# Design review: a nanobody against a HIT domain-containing protein

The target is a eukaryotic HIT domain-containing protein.

Target sequence: MADSEKEATEAPTIFDKIIKKEIPSTVVYEDDKVLAFRDIAPQAPTHILIIPKIKDGLSGLSKAEERHVEILGHLLYIAKLVAKQEGLGDGFRIVINDGNDAGQSVYHLHVHLLGGRQMNWPPG

Starting nanobody, numbered sequentially rather than by an antibody scheme: QLQLVESGGGLVQAGGSLRLSCTASGSTPLMGWFRQGPGKEREFVAYIDLADGSTYYADSVKGRFTISRDNAKNTLYLQMNSLKSEDTAVYYCAAGNSISLDDAVWGKGTRVTVSS

Computed backbone of the complex, before any changes:
Amino acid sequence: MADSEKEATEAPTIFDKIIKKEIPSTVVYEDDKVLAFRDIAPQAPTHILIIPKIKDGLSGLSKAEERHVEILGHLLYIAKLVAKQEGLGDGFRIVINDGNDAGQSVYHLHVHLLGGRQMNWPPG
Amino acid sequence: QLQLVESGGGLVQAGGSLRLSCTASGSTPLMGWFRQGPGKEREFVAYIDLADGSTYYADSVKGRFTISRDNAKNTLYLQMNSLKSEDTAVYYCAAGNSISLDDAVWGKGTRVTVSS
């Protein structure tokens, strides 16, 4: 019987420590639902991670349910706000990696905002 | 191209200790250990920022596990003490630039089984 298999689905990730300020970060936007902060070794002149502060089962985009539509919309809206604040009027890219084939490594939904250079095509 | 090789996994009794090693063919700003237990998502265990040596731990392992690096050998270690059954998992070494580690290279993993 695998009754103990339910545990720790909500175990903290590294992002929980950033939200709690236990790991230093450069915060560029924060409200009661969302945190946006600069990556430590950026992959573009602007590289910001945008995350929900409460995971609510959102280990990745594929785990979203209809009840998550509002937070998903808010994440995209904050990406747009932050892009404007960062001066990305010439364009930007957002990336959400879901699952192993997409390279997802931290199972807490996160949006990459990348900009400040010409972005390559195809991605990845 | 960066490659990572883990070693040191095995079977150990609860309360015991084990040391994992990860040999890297190169260097990146961030390295860490992750684990995936049965039926669970992969979770963070410990990070080290190689620029300043700062270390960070999941609450579930803090005080019991120690991450360290031998820069001369490009080898990352995880010293695991006071092991518990819930530490049973495949342990992965990762190296990358982003704190998300979405750009990271991963090792193939080394299995740790903690028996009662």

All structures and binding outcomes here are computational predictions, and none has been measured.

## Step 1: Ile99Val and Asp102Gly

Flag on binder swaps Ile99Val and Asp102Gly: a large predicted affinity loss. In the starting design, Ile99 rests against target Ile14, Ile18 and Ile40, while Asp102 hydrogen-bonds to target Asn97, His110 and His112. The variant has no reliable pose. Valine offers less nonpolar surface and glycine removes the carboxylate, so either could be responsible. The start remains the running best.

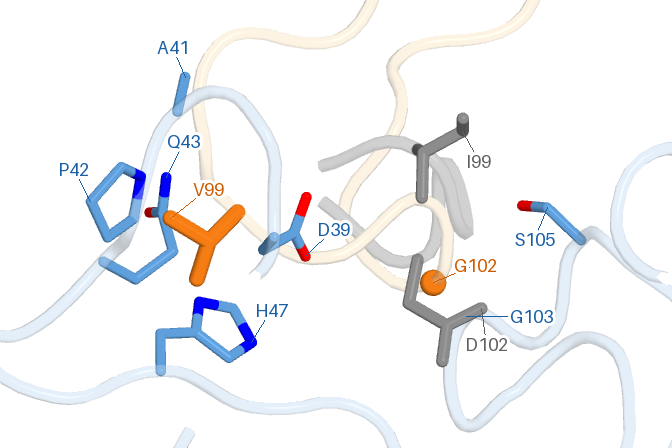
Ile99Val and Asp102Gly overlaid on the earlier pose, with old side chains gray, new ones orange, and target residues including Asp39, Gln43 and Ser105 blue. Only one of the repeated predictions is pictured each time, with dashes for its possible hydrogen bonds; only those that persist from model to model count as bonds in the text.

## Step 2: Ser98Lys and Leu101His

Ser98Lys and Leu101His in the binder are expected to lower affinity sharply. Ser98 originally hydrogen-bonds to target Asp39, and the Leu101 backbone to target Ser105. Lysine might seem a natural partner for aspartate, yet the variant cannot be placed with confidence. Its length may be awkward here, or histidine may be too polar a replacement for leucine. Neither swap is kept.

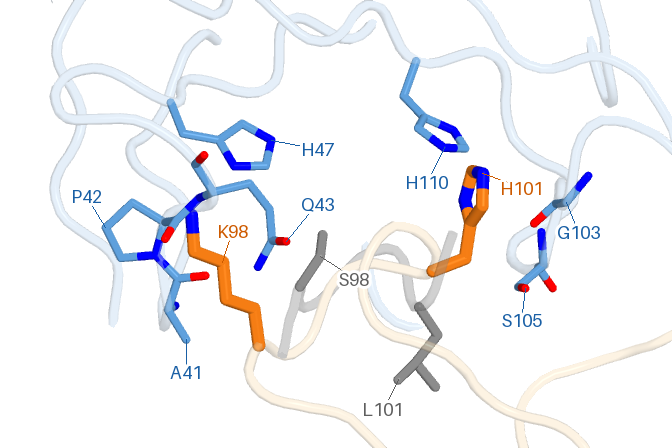
Ser98Lys and Leu101His overlaid on the earlier pose, near target Gln43, His47, Ser105 and His110.

## Step 3: Gly96Ala and Asp103Gly

Next to the running best, the Gly96Ala and Asp103Gly variant is predicted to bind better. Binder Asp103 only grazes target Gln43, whereas the new glycine forms a backbone-to-backbone hydrogen bond with target Gly103. Binder position 96 has no stable contact before or after.

Binder Asn97 trades contact with target Ala41 for a backbone bond to Gln43, Leu101 reaches target Val106, and Asp102 loses its bond to the target Ser105 backbone. Glycine's flexibility may let the loop settle differently, though the swaps are not tested apart. Both carry forward.

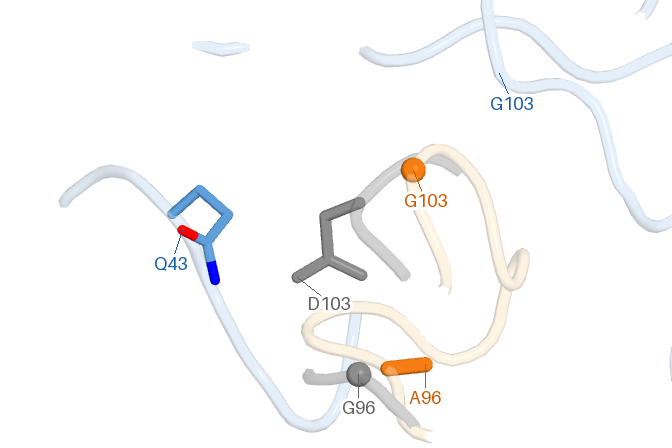
Asp103Gly and Gly96Ala, with target Gln43 and Gly103.

## Step 4: Tyr47Met and Tyr56Met

Flag on Tyr47Met and Tyr56Met: a predicted affinity gain. Binder Tyr47 touches target Ile14 and Ile23, while Met47 has no consistent partner. At binder position 56, methionine keeps target Ile23 and exchanges Pro24 for Ile40, a reasonable setting for a flexible nonpolar chain.

Binder Leu30 picks up target Ala41, and Glu41 picks up target Ala11. The salt bridge from binder Asp59 to target Lys17 disappears, as does the contact of Ser100 with target His110. These mixed changes do not single out a cause. Both methionines join the running best.

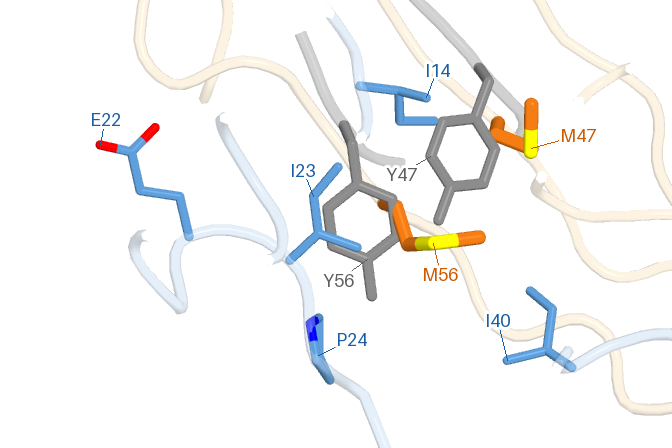
Tyr56Met and Tyr47Met, with target Ile14, Ile23, Pro24 and Ile40.

## Step 5: Asn97Arg and Leu101Trp

Asn97Arg and Leu101Trp in the binder are expected to lower affinity. Arg97 retains the backbone bond to target Gln43 and adds packing against it. Trp101 keeps leucine's contacts with target Ser105 and Val106, and binder Ser100 regains target His110. The contacts do not explain the loss, although fitting larger side chains may carry a cost. The pair is dropped.

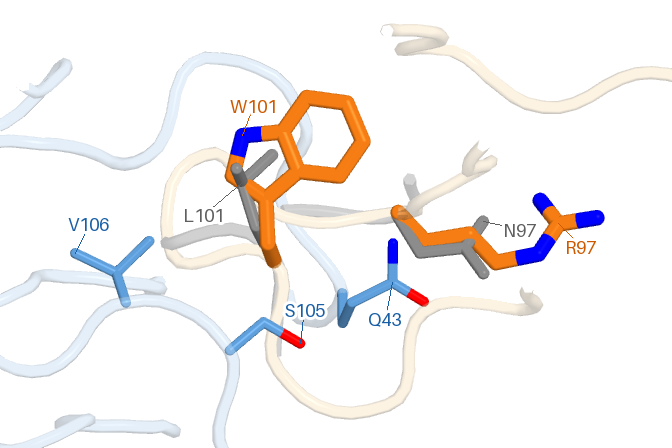
Leu101Trp and Asn97Arg, with target Gln43, Ser105 and Val106.

## Step 6: Ile99Asn and Leu101Phe

Against the running best, the Ile99Asn and Leu101Phe variant is predicted to bind far worse. Binder Ile99 lies against target Ile14, Asp39 and Ile40, and Leu101 against target Val106; after the swaps, no dependable pose emerges. A polar amide would plausibly sit poorly between target isoleucines, but this step cannot separate its effect from that of the phenylalanine. The running best stands.

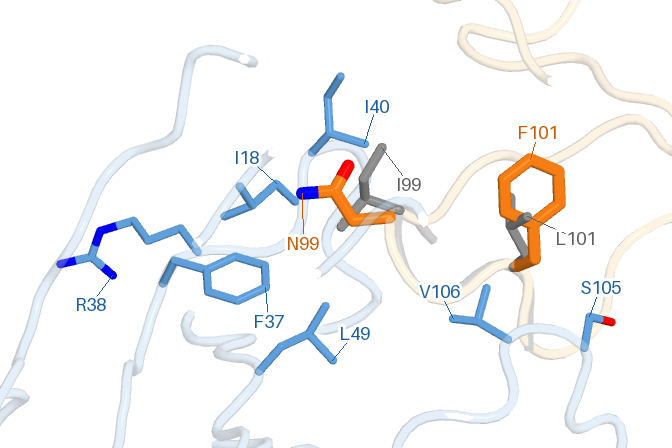
Ile99Asn and Leu101Phe, with target Ile18, Phe37, Ile40 and Val106.

## Step 7: Ser98Tyr and Asp102Leu

Flag on Ser98Tyr and Asp102Leu: a steep fall in predicted affinity. The swaps replace the binder side chains that hydrogen-bond to target Asp39 and to target Asn97, His110 and His112, and the resulting pose is uncertain. Leucine resembles aspartate in size but its side chain cannot accept hydrogen bonds, while tyrosine may crowd the space serine occupies. Both are set aside.

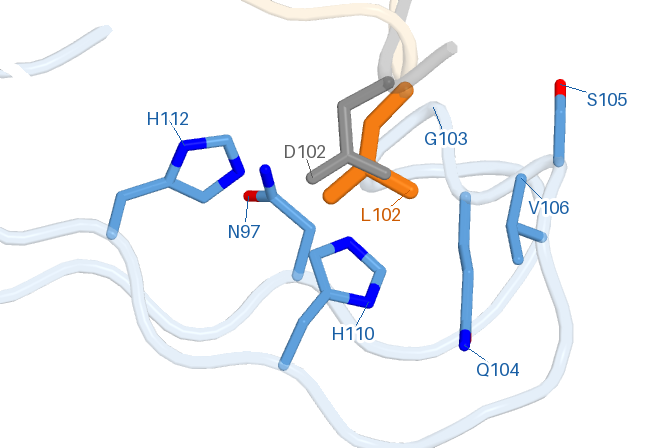
Asp102Leu overlaid on the earlier pose, near target Asn97, His110 and His112.

## Step 8: Ser100Trp and Asp102Thr

Ser100Trp and Asp102Thr in the binder are expected to weaken binding greatly. Ser100 sits against target Phe15 and Leu49 in the running best, while the variant yields no trustworthy complex. Those nonpolar neighbours may leave too little room for an indole. Threonine is polar, but lacks the charge and reach that Asp102 presents to the target histidines. Neither swap carries forward.

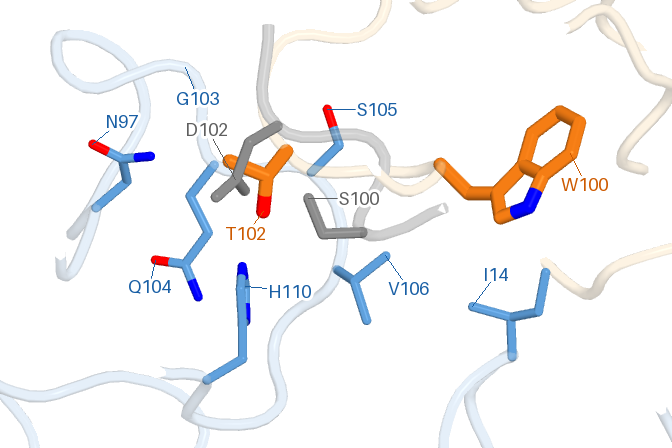
Asp102Thr and Ser100Trp overlaid on the earlier pose, near target Ile14, Asn97, Val106 and His110.

## Step 9: Pro29Leu and Asp102Gln

Next to the running best, the Pro29Leu and Asp102Gln variant is modelled as binding far worse. Binder Pro29 originally touches target Ala41, and Asp102 holds its polar network; the new contacts cannot be read with confidence. Glutamine can hydrogen-bond but is longer than aspartate and neutral, so polarity alone may be insufficient. Losing proline could also loosen its loop. The running best is unchanged.

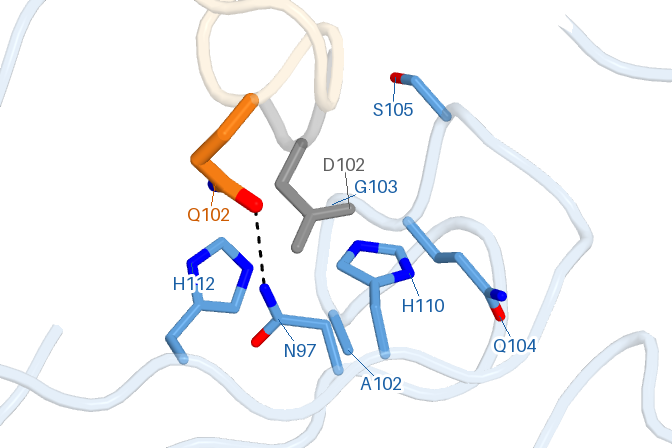
Asp102Gln, with target Asn97, Ser105, His110 and His112.

## Step 10: Asn97Glu and Gly103Asn

Flag on binder swaps Asn97Glu and Gly103Asn: a large computed affinity loss. Both backbone bonds survive, from Glu97 to target Gln43 and from Asn103 to target Gly103, so the contacts leave the result unexplained. A partly buried charge, or strain where glycine gains a side chain, is possible. The swaps are discarded.

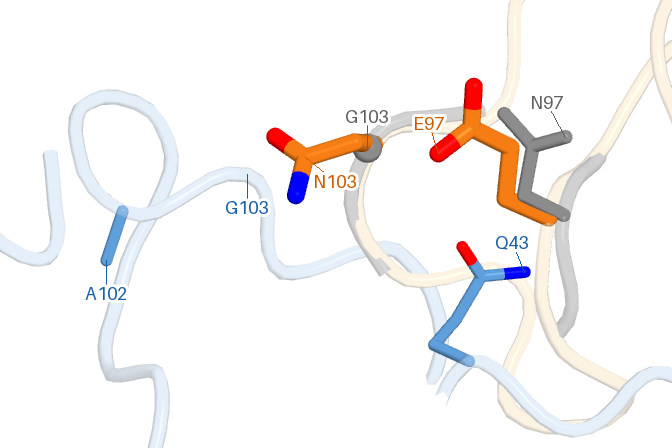
Asn97Glu and Gly103Asn, with target Gln43, Ala102 and Gly103.

## Step 11: Leu30Tyr and Met56Trp

Leu30Tyr and Met56Trp in the binder are expected to reduce affinity. Tyr30 keeps target Ile40 but gives up Ala41, and Trp56 keeps target Ile23 while moving from Ile40 to Pro24. Binder Met47 now meets target Ile14, and target Lys17 gains a backbone bond from binder Tyr57 and a salt bridge from Asp59.

However, binder Ile99 also loses target Ile40. Poorer coverage of that nonpolar residue may outweigh the additions. Neither swap is retained.

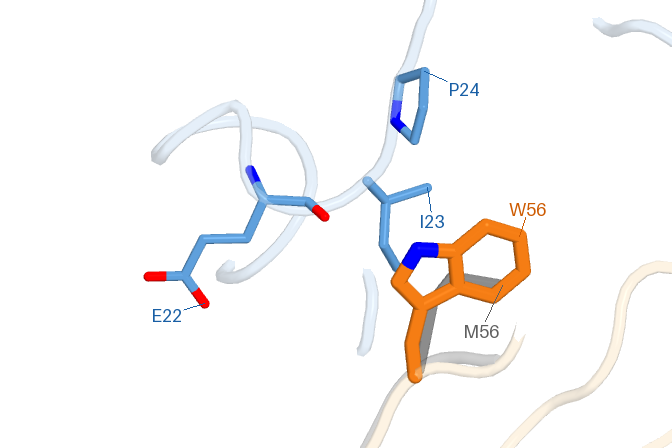
Met56Trp, with the old binder overlaid on the new pose beside target Glu22, Ile23 and Pro24.

## Step 12: Ser98Lys and Leu101Tyr

Compared with the running best, the Ser98Lys and Leu101Tyr variant is predicted to bind much worse. Binder Ser98 bonds to target Asp39 and Leu101 touches target Val106, but the variant finds no convincing placement. Lys98 is shared with step 2, which suggests a poor fit for a long chain there, although both steps also put a ring with a polar group at binder position 101. The pair goes no further.

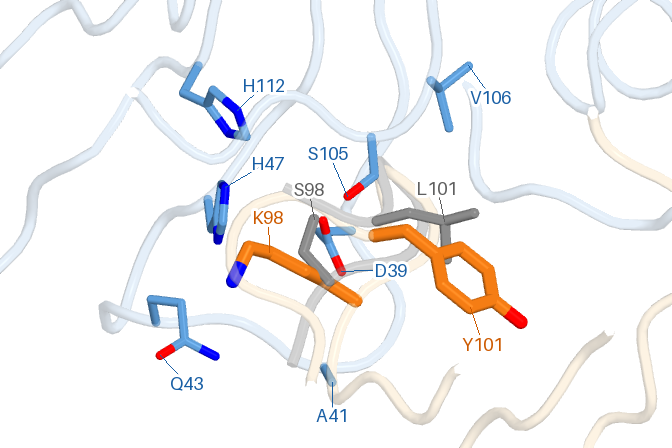
Leu101Tyr and Ser98Lys, with target Asp39, Ser105 and Val106.

## Step 13: Ala96Ser and Leu101Phe

Flag on Ala96Ser and Leu101Phe: a predicted affinity loss. Binder position 96 still has no lasting target contact. Phe101 preserves the backbone bond to target Ser105 but loses Val106 without finding another partner.

Elsewhere, binder Leu30, Glu41 and Met56 lose target Ala41, Ala11 and Ile40, respectively, while binder Met47, Asp59 and Ser100 gain target Ile14, Lys17 and His110. The interface seems to shift, and either swap could drive that. The running best keeps Ala96 and Leu101.

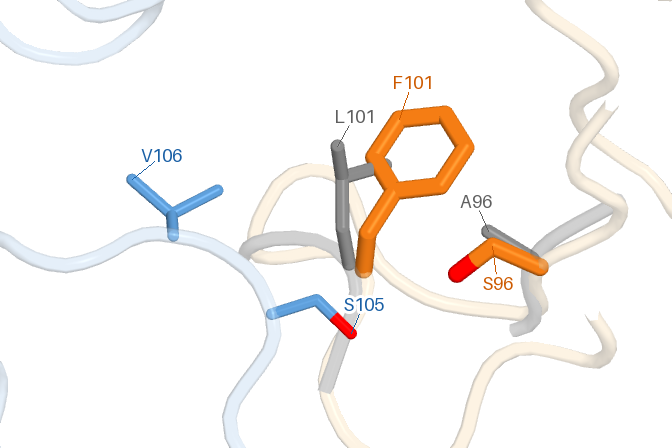
Leu101Phe and Ala96Ser, with target Ser105 and Val106.

## Step 14: Leu30Glu and Leu101Val

Leu30Glu and Leu101Val in the binder are expected to cut affinity severely. Leu30 covers target Ile40 and Ala41, and Leu101 covers target Val106; no credible pose remains once they are replaced. Glutamate would bring charge to a nonpolar patch, and the shorter, beta-branched valine may pack less well than leucine. Both are dropped.

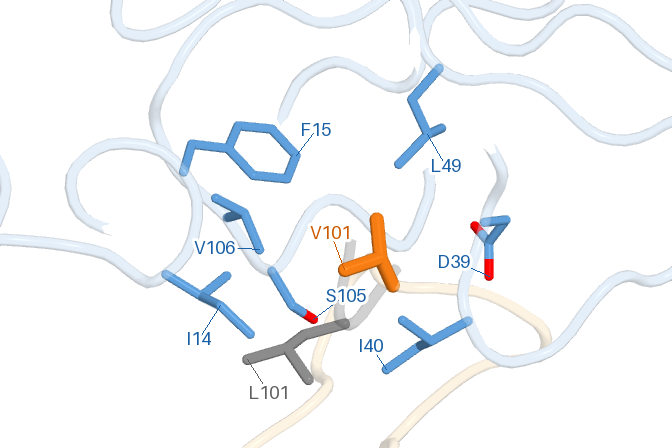
Leu101Val, with target Ile14, Phe15, Ser105 and Val106.

## Step 15: Met56Tyr and Leu101Phe

Next to the running best, the Met56Tyr and Leu101Phe variant is predicted to bind better. The restored Tyr56 lies against target Ile23 and Pro24, giving up methionine's contact with Ile40. Phe101 holds the backbone bond to target Ser105 and meets target Ile14 in place of Val106, giving its ring a nonpolar partner it lacks in step 13.

Target Lys17 gains a backbone bond from binder Tyr57 and a salt bridge from Asp59. Binder Ser100 trades target Leu49 for His110, Glu41 leaves target Ala11, and Trp106 loses its hydrogen bond to target Ser105. Since Phe101 also appears in predicted losses, any benefit from it seems to depend on the accompanying residues. Both swaps carry forward.

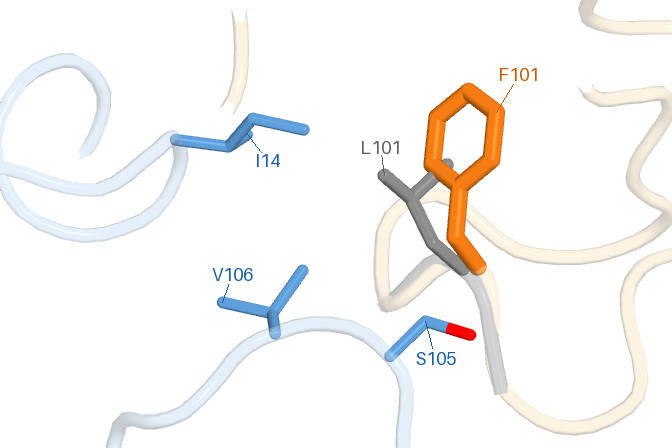
Leu101Phe, with target Ile14, Ser105 and Val106.

## Step 16: Tyr56Thr and Asn97Gln

Flag on binder swaps Tyr56Thr and Asn97Gln: a large predicted drop in affinity. Thr56 keeps target Ile23 but exchanges Pro24 for Lys17. Gln97 retains the backbone bond to target Gln43 and adds a further hydrogen bond to it. Target Ile14 loses binder Phe101 and gains Met47. Lost aromatic packing may cost more than the new bond returns. The running best stays in place.

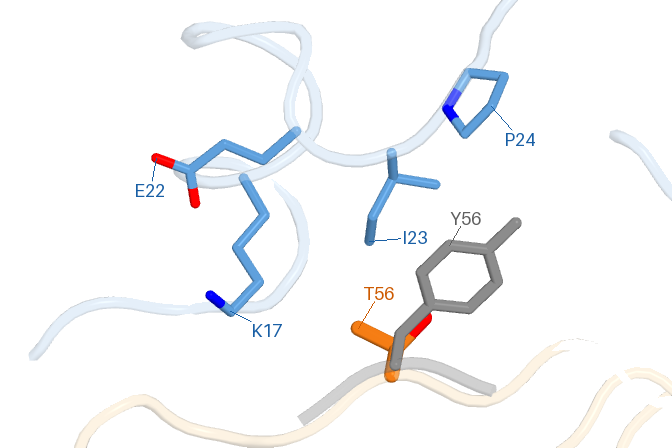
Tyr56Thr, with target Lys17, Glu22, Ile23 and Pro24.

## Step 17: Tyr56Trp and Ile99His

Tyr56Trp and Ile99His in the binder are expected to lower affinity substantially. Trp56 keeps tyrosine's packing and adds a hydrogen bond to the target Glu22 backbone. His99 keeps target Ile40 and the backbone bond to Asp39, adds another bond to Asp39, and touches target Ile18 and Phe37 while leaving Ile14. Binder Asn97 shifts from target Gln43 to Ala41.

Burying a polar imidazole among nonpolar residues could cost more than the added bonds supply, though Trp56 may contribute too. Neither is kept.

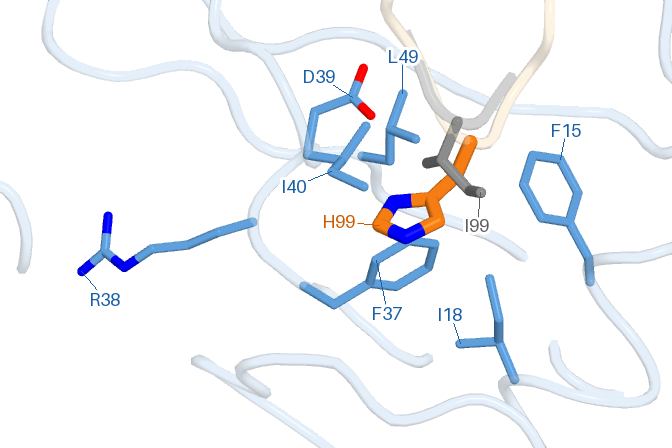
Ile99His, with target Ile18, Phe37, Asp39 and Ile40.

## Step 18: Tyr56Arg and Ser100Gln

Against the running best, the Tyr56Arg and Ser100Gln variant is computed to bind far worse. Binder Tyr56 rests on target Ile23 and Pro24, and Ser100 on target His110, but the variant's position is unresolved. Arginine would put charge on a nonpolar patch near target Lys17, and glutamine may overfill serine's space. The swaps are set aside.

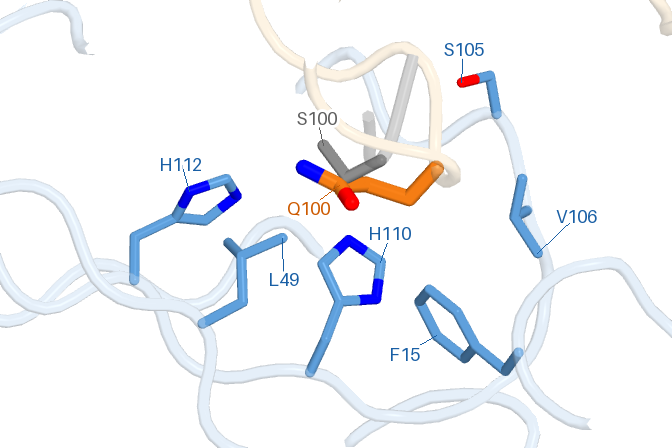
Ser100Gln, with target Phe15, Leu49, His110 and His112.

## Step 19: Tyr56Arg and Ser98Asn

Flag on Tyr56Arg and Ser98Asn: a large expected affinity loss. Arginine again replaces the ring covering target Ile23 and Pro24, while asparagine changes the size and geometry of the group bonding to target Asp39. No reliable complex results. Arg56 is a suspect shared with step 18, so this says little about Asn98 alone. Neither swap is adopted.

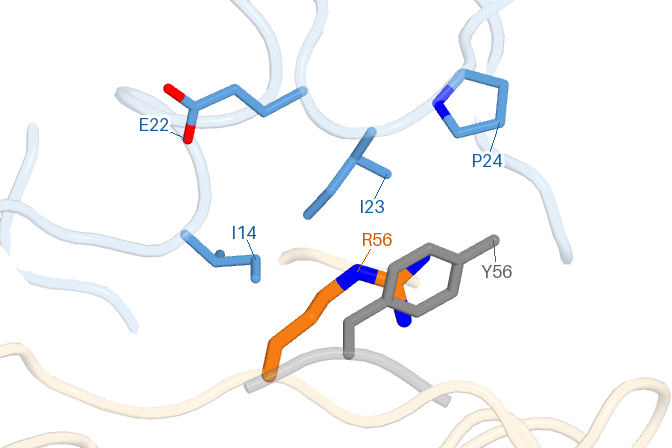
Tyr56Arg, with target Ile14, Glu22, Ile23 and Pro24.

## The resulting design

The overall best is the step 15 variant, predicted to bind far better than the start and modelled with a confident interface. It carries Tyr47Met, Gly96Ala, Leu101Phe and Asp103Gly, with position 56 back at tyrosine.

Final sequence: QLQLVESGGGLVQAGGSLRLSCTASGSTPLMGWFRQGPGKEREFVAMIDLADGSTYYADSVKGRFTISRDNAKNTLYLQMNSLKSEDTAVYYCAAANSISFDGAVWGKGTRVTVSS

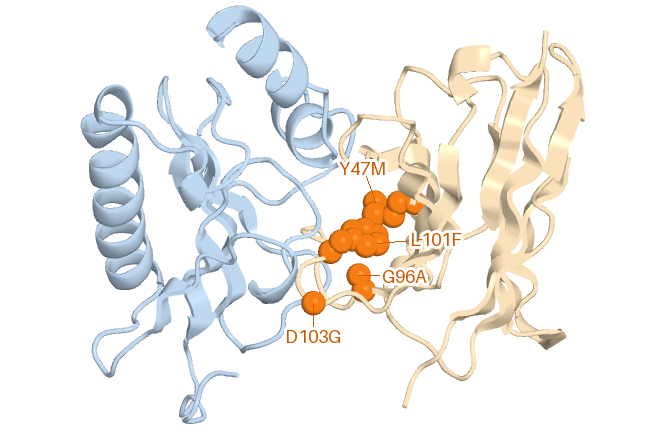
The whole final complex, with the target pale blue, the binder pale orange, and side chains that differ from the start as orange spheres.

## What this target wants

The predictions favor an interface built around binder residues 97 to 103. Asp102 supplies a short carboxylate to target Asn97, His110 and His112, and Ile99 supplies a branched nonpolar chain to target Ile14 and Ile40. Small serines at 98 and 100 suit target Asp39 and His110. Position 101 favors leucine or, in the context of Tyr56 and Ala96, phenylalanine. Binder Asn97 and Gly103 bond through their backbones, yet keeping those bonds does not ensure that larger replacements are tolerated.

Outside that loop, the predictions favor nonpolar binder residues at 29 and 30 against target Ala41 and Ile40, and tyrosine or methionine at 56 against target Ile23. In the best design, binder Phe44 also covers target Ile14, while Tyr57 and Asp59 engage target Lys17.

Because all swaps come in pairs, these preferences are inferences. The predictions weigh against removing the carboxylate at binder position 102, enlarging 98 or 100, making 99 polar, or placing charge at 30 or 56. They favor preserving the loop's fit and its nonpolar packing over simply adding hydrogen bonds.